# Side-chain choices in a minibinder for a CheB methylesterase domain

The target is the CheB-type methylesterase domain of protein-glutamate methylesterase/protein-glutamine glutaminase 1 from Methanospirillum hungatei JF-1.

Target sequence: DSNARNVVLIGSSAGGPPMLDTIVSKLPSDLNAAVIITQHMPKGGFTAALAARLNRISPLQIRETENGDVLKNGTVLVSRAGFHTIISSVLDKGGSQSGKIILTDSPPVHNVKPAVDKTFISAAQVFGNHCVTAILSGMGNDGGEGTEAIKKAGGVTIVCREEDCLVYGMARSALSRNCVDHVLSLQAIPEKIVETIRAM

Starting binder sequence: GNEEKLKELLDFAKDLMDKHGIDAELQKQILEFIESEFNGNLGGPIEEHKEAARHFIDEIALLRRARQ

The two are predicted to dock like this:
């Protein structure tokens, strides 16, 4: 079945988009997870344009989040700027729990919308220990609380190493909470994601 | 102090966005983002903040052109 039982969650800001190119180009078409990318961006079609670019270079289908999307294996969604992307519970036909996207217009978090923390925290509540996270380059402290929530739920948490990031604020926020399982080079992150998803 | 560093950063960002031809409404959103990130990360030399802002602005300008 195509409904995702595992989710990969990626958060980034300044310096993020080229790193996202690297990651999505190396994820395999048979990934047994849905992927959600929350990249800080202004409103006005920029997250749609980013999704289109990523889609051209990836074996996976990549598009913007839409309200009501049910999370499917092998699908990559880019959080739509101007909304928070929230994962909520939904039961599939056999009664197994899966995830559905809710776009909310609630106030900014860390003065950003979308916020990485909002997506990560909601994912922890729905997917529990079936989450893998990666924090890439970015200013500010978004992603720290969310990474901590995923770790507490039993998920696997990754940050990119400082040498590969333009700005290390978001990753440092996560590191300061003692909730990061792996600090990896950018090139190592896709392989670790795949390895981890396969073991779940 | 920090007020002077922020003004310098926002002036730098606005000048760069003007050169990209970014409209006033988008500039407002970007300046608000930059100001928020600066206030949440007051350490570090002004040149690091400028570099992050330039990269962010350059990424947005690239995506804007792709939108057509």

All structures and outcomes here are computed predictions, so experiments might show something different.

## 1. E59F

Glu59, on the binder's third helix, rests against target Pro17. What does E59F do to binding?

Result: A predicted improvement, making this variant the current lead. Phe59 keeps that contact and reaches Leu50 and Arg53 on a target helix, while binder Leu63 gains target Phe46. An aromatic ring probably covers this largely nonpolar patch better than a carboxylate.

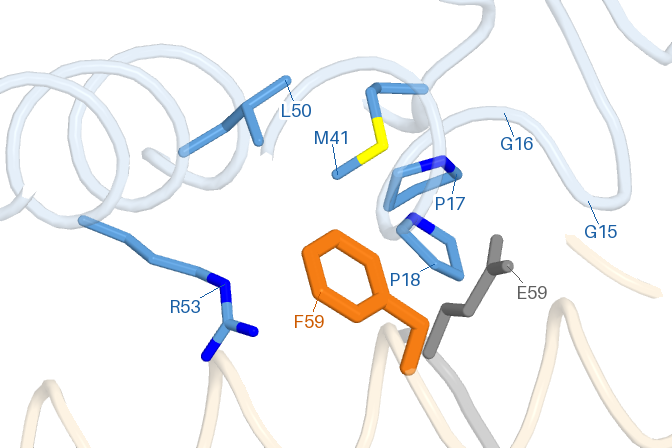
E59F, with the old side chain gray, the new one orange, and target residues including Pro17, Leu50 and Arg53 blue. These views use one predicted model apiece and draw its polar contacts as dashes; the discussion ignores those that don't recur across predictions.

## 2. G40L and E48M

Neither Gly40, in a binder loop, nor Glu48, on helix 3, touches the target steadily. Are G40L and E48M tolerated?

Result: No, predicted affinity falls, and the lead stands. Met48 meets target Val167, but Leu40 only grazes the target loops around Asn111 and Met139. Other contacts shift, with binder Ile60 losing target Pro42. The loop may need glycine's flexibility, though neither substitution is tested alone.

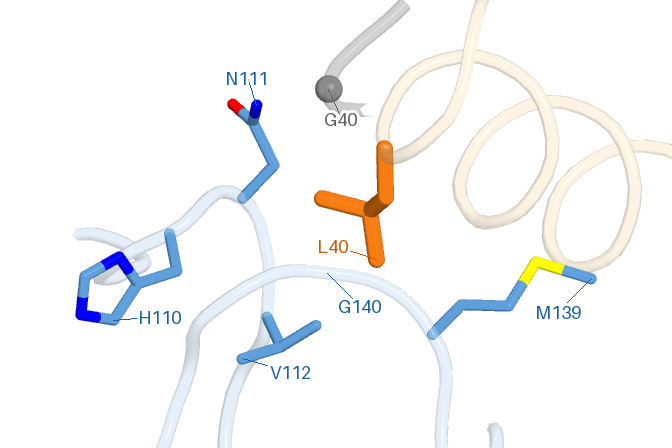
G40L beside target Asn111, Val112 and Met139.

## 3. Q29D and F56A

Binder Gln29, on helix 2, touches target Pro42 and hydrogen-bonds to the Lys43 backbone. Binder Phe56, on helix 3, skims target His40, Met41 and Pro42. Do Q29D and F56A favor or disfavor binding?

Result: They favor it in the prediction, and both carry forward. Asp29 only brushes target Pro42 and Lys43, and Ala56 makes no lasting contact, so the contacts do not explain the gain.

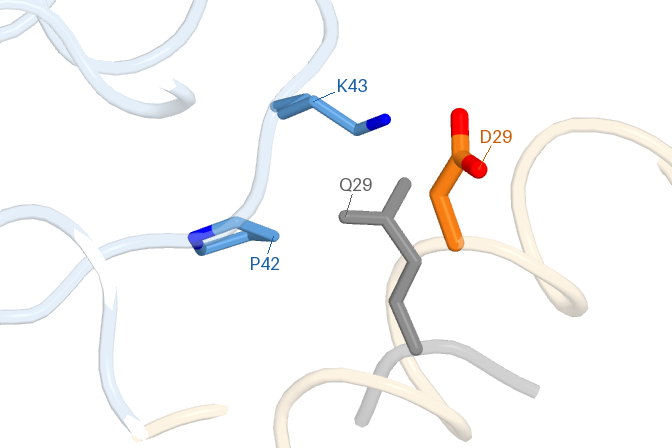
Q29D beside target Pro42 and Lys43.

## 4. F33E, S36Y and F59D

On binder helix 2, Phe33 lies against target His40, Met41 and Pro42, and Ser36 against target Asn111. Binder Phe59 covers target Pro17, Leu50 and Arg53. With F33E, S36Y and F59D, is binding poorer than the current lead's, or at least as good?

Result: It is predicted to be far poorer, and the variant is dropped. The binder cannot be placed reliably on the target. Turning two interface rings into acids plausibly removes important packing, but the bulky Tyr36 could also contribute.

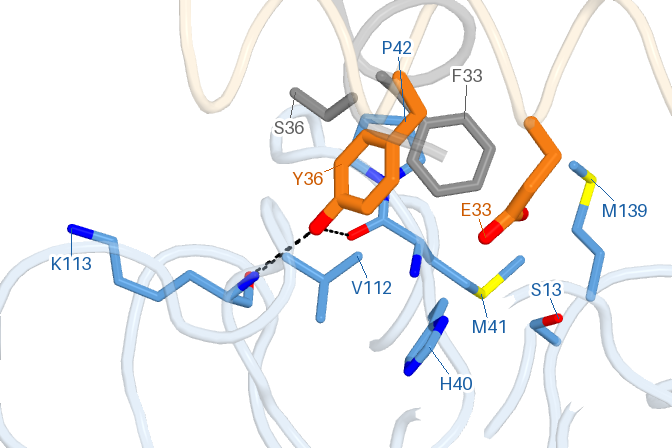
S36Y and F33E near target His40, Met41, Pro42 and Val112.

## 5. L63R

Binder Leu63, on helix 3, sits against Phe46, Ala49 and Leu50 of a target helix. Is L63R favorable or unfavorable?

Result: Strongly unfavorable in the prediction, so leucine stays. No trustworthy bound arrangement emerges. This hydrophobic patch probably cannot compensate a charged group for the water it gives up.

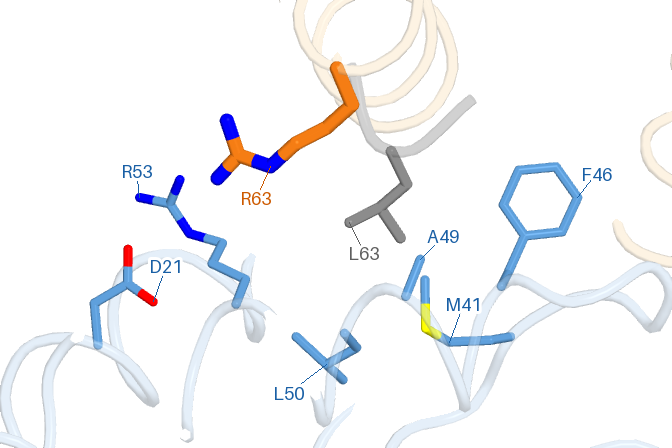
L63R among target Phe46, Ala49, Leu50 and Arg53.

## 6. K19E, H55S and R67Q

Binder Lys19, on helix 1, has no steady target partner. On helix 3, His55 touches target Leu166, while Arg67 touches target Ala49 and hydrogen-bonds to the Gly44 backbone. How does a variant with K19E, H55S and R67Q fare?

Result: About equally in predicted binding, and it is not kept. Glu19 remains unengaged, Ser55 hydrogen-bonds to the target backbone at Gly15, and Gln67 does so at Gly44 and Gly45. The contacts gained and lost may simply balance.

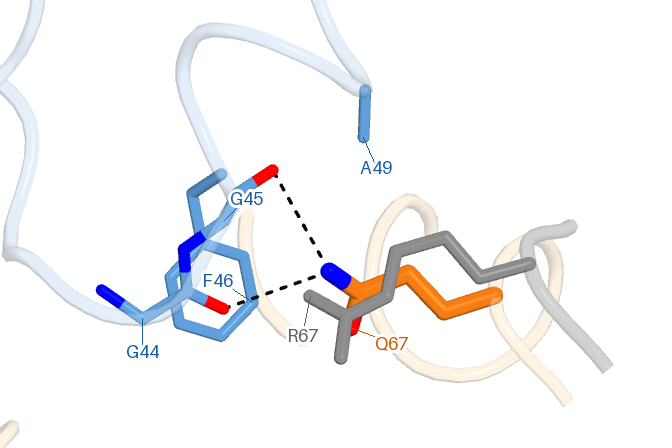
R67Q beside target Gly44, Gly45 and Ala49.

## 7. A52V, R64L and A66E

Along binder helix 3, Ala52 hardly reaches target Ala14, Met139, Leu166 and Val167, Arg64 grazes target Phe46, and Ala66 has no regular contact. What is the outcome of A52V, R64L and A66E?

Result: Computed binding improves, and this becomes the current lead. Val52 nestles against target loop residues Met139, Leu166 and Val167, Leu64 leans on target Phe46, and Glu66 forms salt bridges with target Arg53 and Arg56. Binder Asp29 and Ile30 also gain target Lys43 and Phe46, respectively. Fuller packing and complementary charge may both help, but no single substitution can take the credit.

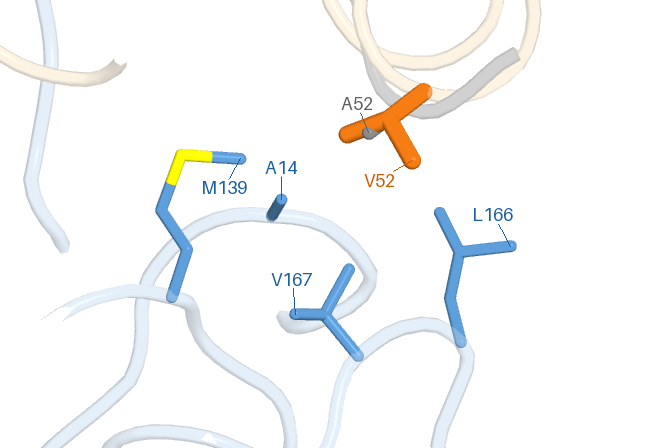
A52V facing target Met139, Leu166 and Val167.

## 8. E37M

Binder Glu37, on helix 2, touches and hydrogen-bonds to target His40. Is E37M tolerated?

Result: Yes, with predicted affinity about unchanged, and the lead stands. Met37 contacts target Met139 instead, while binder Val52 loses that partner. This looks like an even trade.

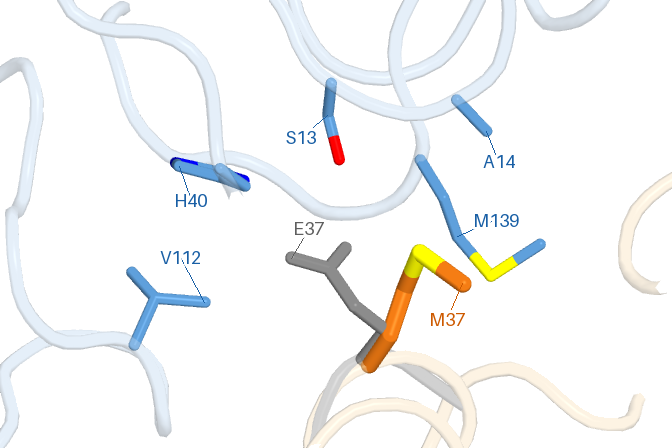
E37M near target His40 and Met139.

## 9. V52L

Binder Val52 contacts target Met139, Leu166 and Val167. Does V52L favor or disfavor binding?

Result: Neither, as modelled, so valine stays. Leu52 holds target Leu166 and Val167, while the Met139 contact passes to binder Asn41. The extra bulk apparently adds little.

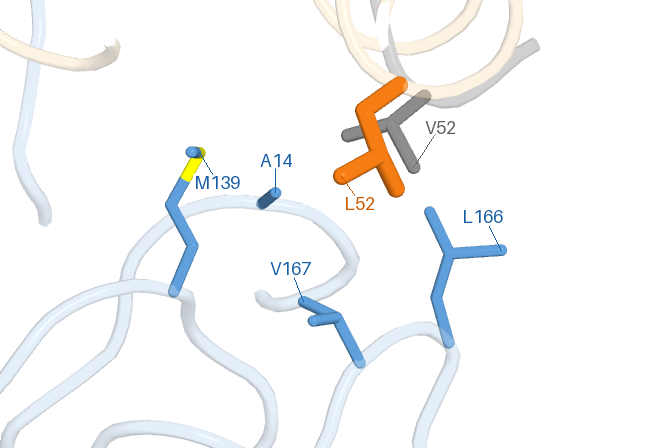
V52L beside target Met139, Leu166 and Val167.

## 10. E37Q

The lead still has Glu37 hydrogen-bonded to target His40. Does the E37Q variant bind more poorly, or at least as well?

Result: Predicted binding is comparable, and glutamate is retained. Gln37 hydrogen-bonds to target Ser13 instead, suggesting that neither the negative charge nor the His40 bond is essential.

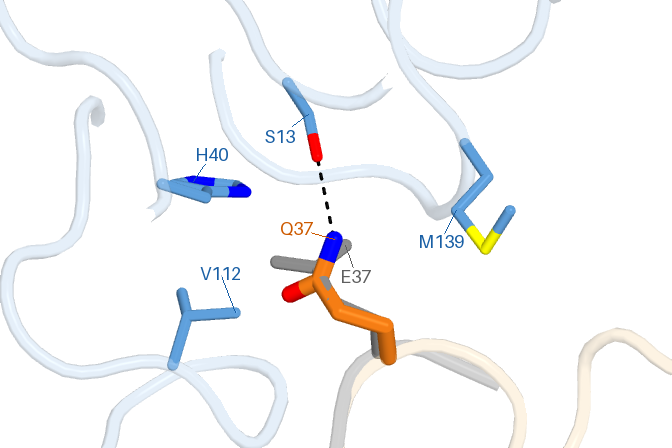
E37Q near target Ser13 and His40.

## 11. L62E

Binder Leu62, on helix 3, makes only glancing contact with target Arg53. Is L62E favorable or unfavorable?

Result: It looks neutral in the prediction and is not adopted. Glu62 forms a salt bridge with that arginine, which may add little because binder Glu66 already pairs with it.

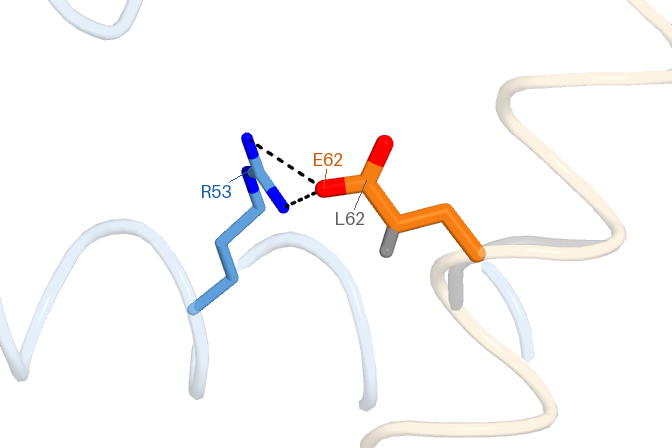
L62E beside target Arg53.

## 12. L26H, E51K and R67Q

Binder Leu26, on helix 2, touches target Phe46. On helix 3, Glu51 lacks a steady partner and Arg67 bonds to the backbone of target Gly44. How do L26H, E51K and R67Q fare together?

Result: They are predicted to fare about as well as the current lead, which remains. His26 still touches target Phe46, Lys51 stays unengaged, and Gln67 swaps the backbone bond for contact with target Ala49. These positions seem fairly permissive.

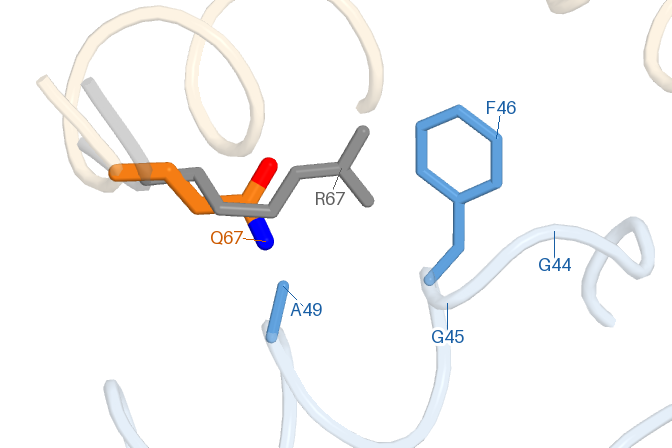
R67Q near target Gly44, Phe46 and Ala49.

## 13. D29Y

Binder Asp29 rests against target Lys43. What does D29Y do to binding?

Result: No meaningful shift is predicted, so aspartate stays. Tyr29 touches target Lys43 and Gly44, but this wider contact with the loop may be too superficial to matter.

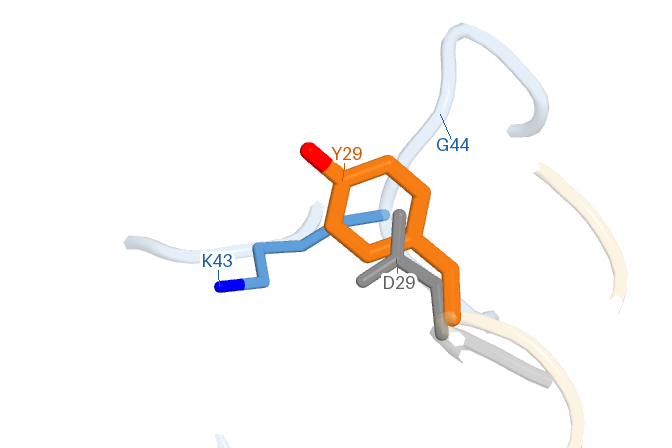
D29Y beside target Lys43 and Gly44.

## 14. E37L and E66D

Binder Glu37 bonds to target His40, and binder Glu66 pairs with target Arg53 and Arg56. Are E37L and E66D tolerated?

Result: Yes, computed affinity is similar, and the lead is unchanged. Leu37 only skims the target around His40 and Met139, while Asp66 keeps both salt bridges. The shorter acid apparently reaches far enough.

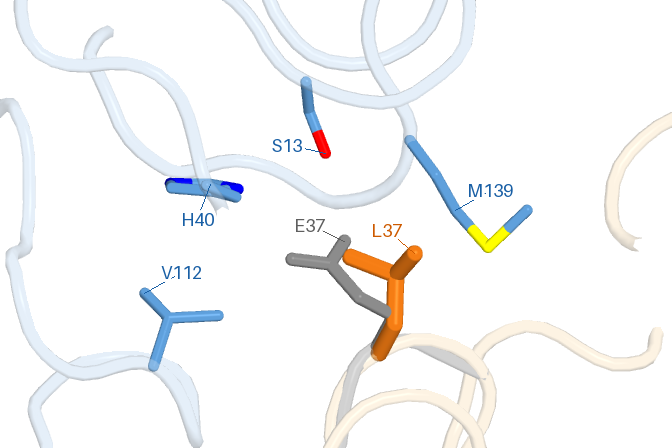
E37L near target Ser13, His40, Val112 and Met139.

## 15. F59Y and L62D

Binder Phe59 covers target Pro17, Leu50 and Arg53, and binder Leu62 brushes the same arginine. Do F59Y and L62D favor or disfavor binding?

Result: The pair is predicted to do neither and is set aside. Tyr59 contacts target Pro17, Pro18 and Leu50 and hydrogen-bonds to Arg53, while Asp62 finds no stable partner. Keeping the ring probably preserves the useful packing.

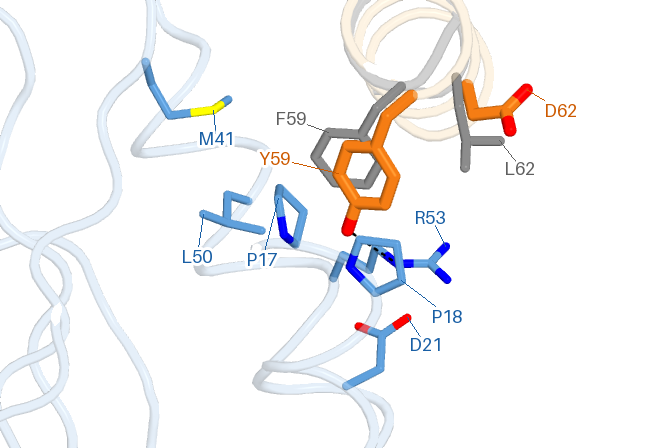
F59Y and L62D near target Pro17, Pro18, Leu50 and Arg53.

## 16. D29L

The lead's Asp29 still lies against target Lys43. Does the D29L variant bind more poorly, or at least as well?

Result: Modelled binding is comparable, and the lead stands. Leu29 keeps the same contact. Since aspartate, tyrosine and leucine behave alike, charge seems unimportant here.

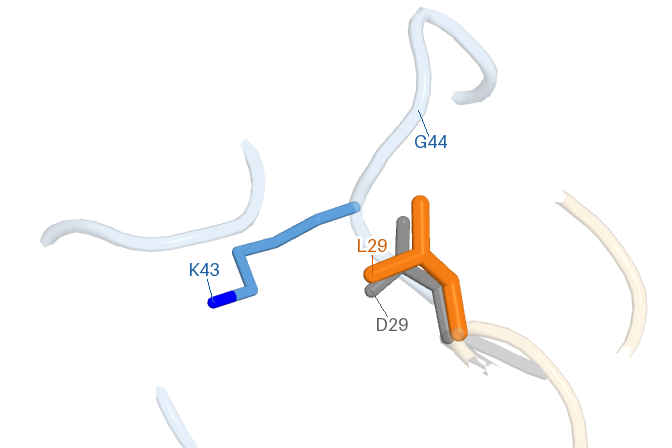
D29L beside target Lys43 and Gly44.

## 17. L63E

Binder Leu63 now contacts target Phe46, Ala49, Leu50 and Arg53. Is L63E favorable or unfavorable?

Result: Highly unfavorable for predicted binding, so it is rejected. Glu63 keeps target Leu50 and forms a salt bridge with Arg53, but gives up Phe46 and Ala49. Binder Phe59 also loses target Leu50, and binder Glu66 loses its bridge to Arg53. As with L63R, the likely cost is placing a charge on a hydrophobic patch.

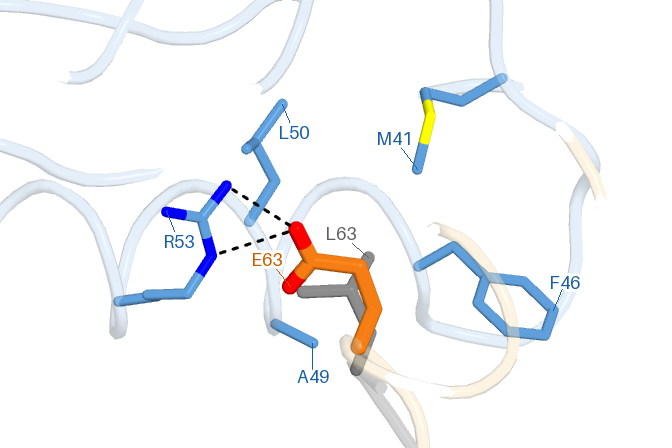
L63E among target Phe46, Ala49, Leu50 and Arg53.

## What this target wants

The best design overall is variant 7, which carries Q29D, A52V, F56A, E59F, R64L and A66E. It is predicted to bind far better than the start, with a confidently modelled interface.

Final binder sequence: GNEEKLKELLDFAKDLMDKHGIDAELQKDILEFIESEFNGNLGGPIEEHKEVARHAIDFIALLLRERQ

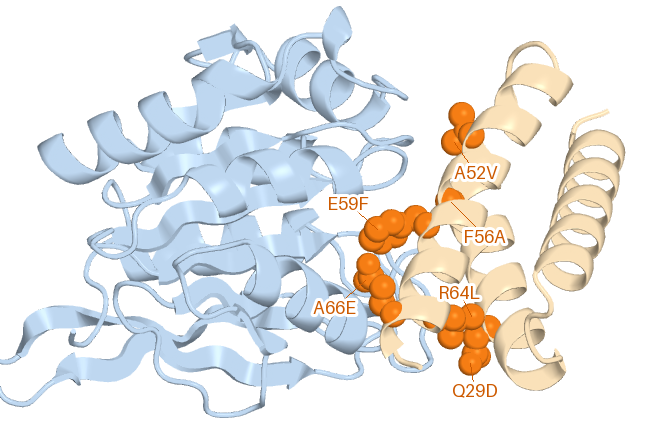
The final complex, with the target pale blue, the binder pale orange, and side chains that differ from the start as orange spheres.

The predictions most clearly favor nonpolar packing between binder helix 3 and the target surface formed by Pro17, Phe46, Ala49 and Leu50. That means leucine at binder position 63 and an aromatic ring at 59. Binder Phe33, against the target's His40 to Pro42 loop, also looks worth keeping, although it is only changed in combination.

Grouped substitutions further favor valine or leucine at binder position 52, leucine at 64, and an acid at 66 facing target Arg53 and Arg56. Position 56 does not appear to need a large ring, while 29, 37 and 62 accept varied chemistry with little predicted effect.

The predictions argue against a charge of either sign at binder position 63, even one that makes a salt bridge. They also disfavor acids at 33 and 59 combined with tyrosine at 36, and the pairing of G40L with E48M.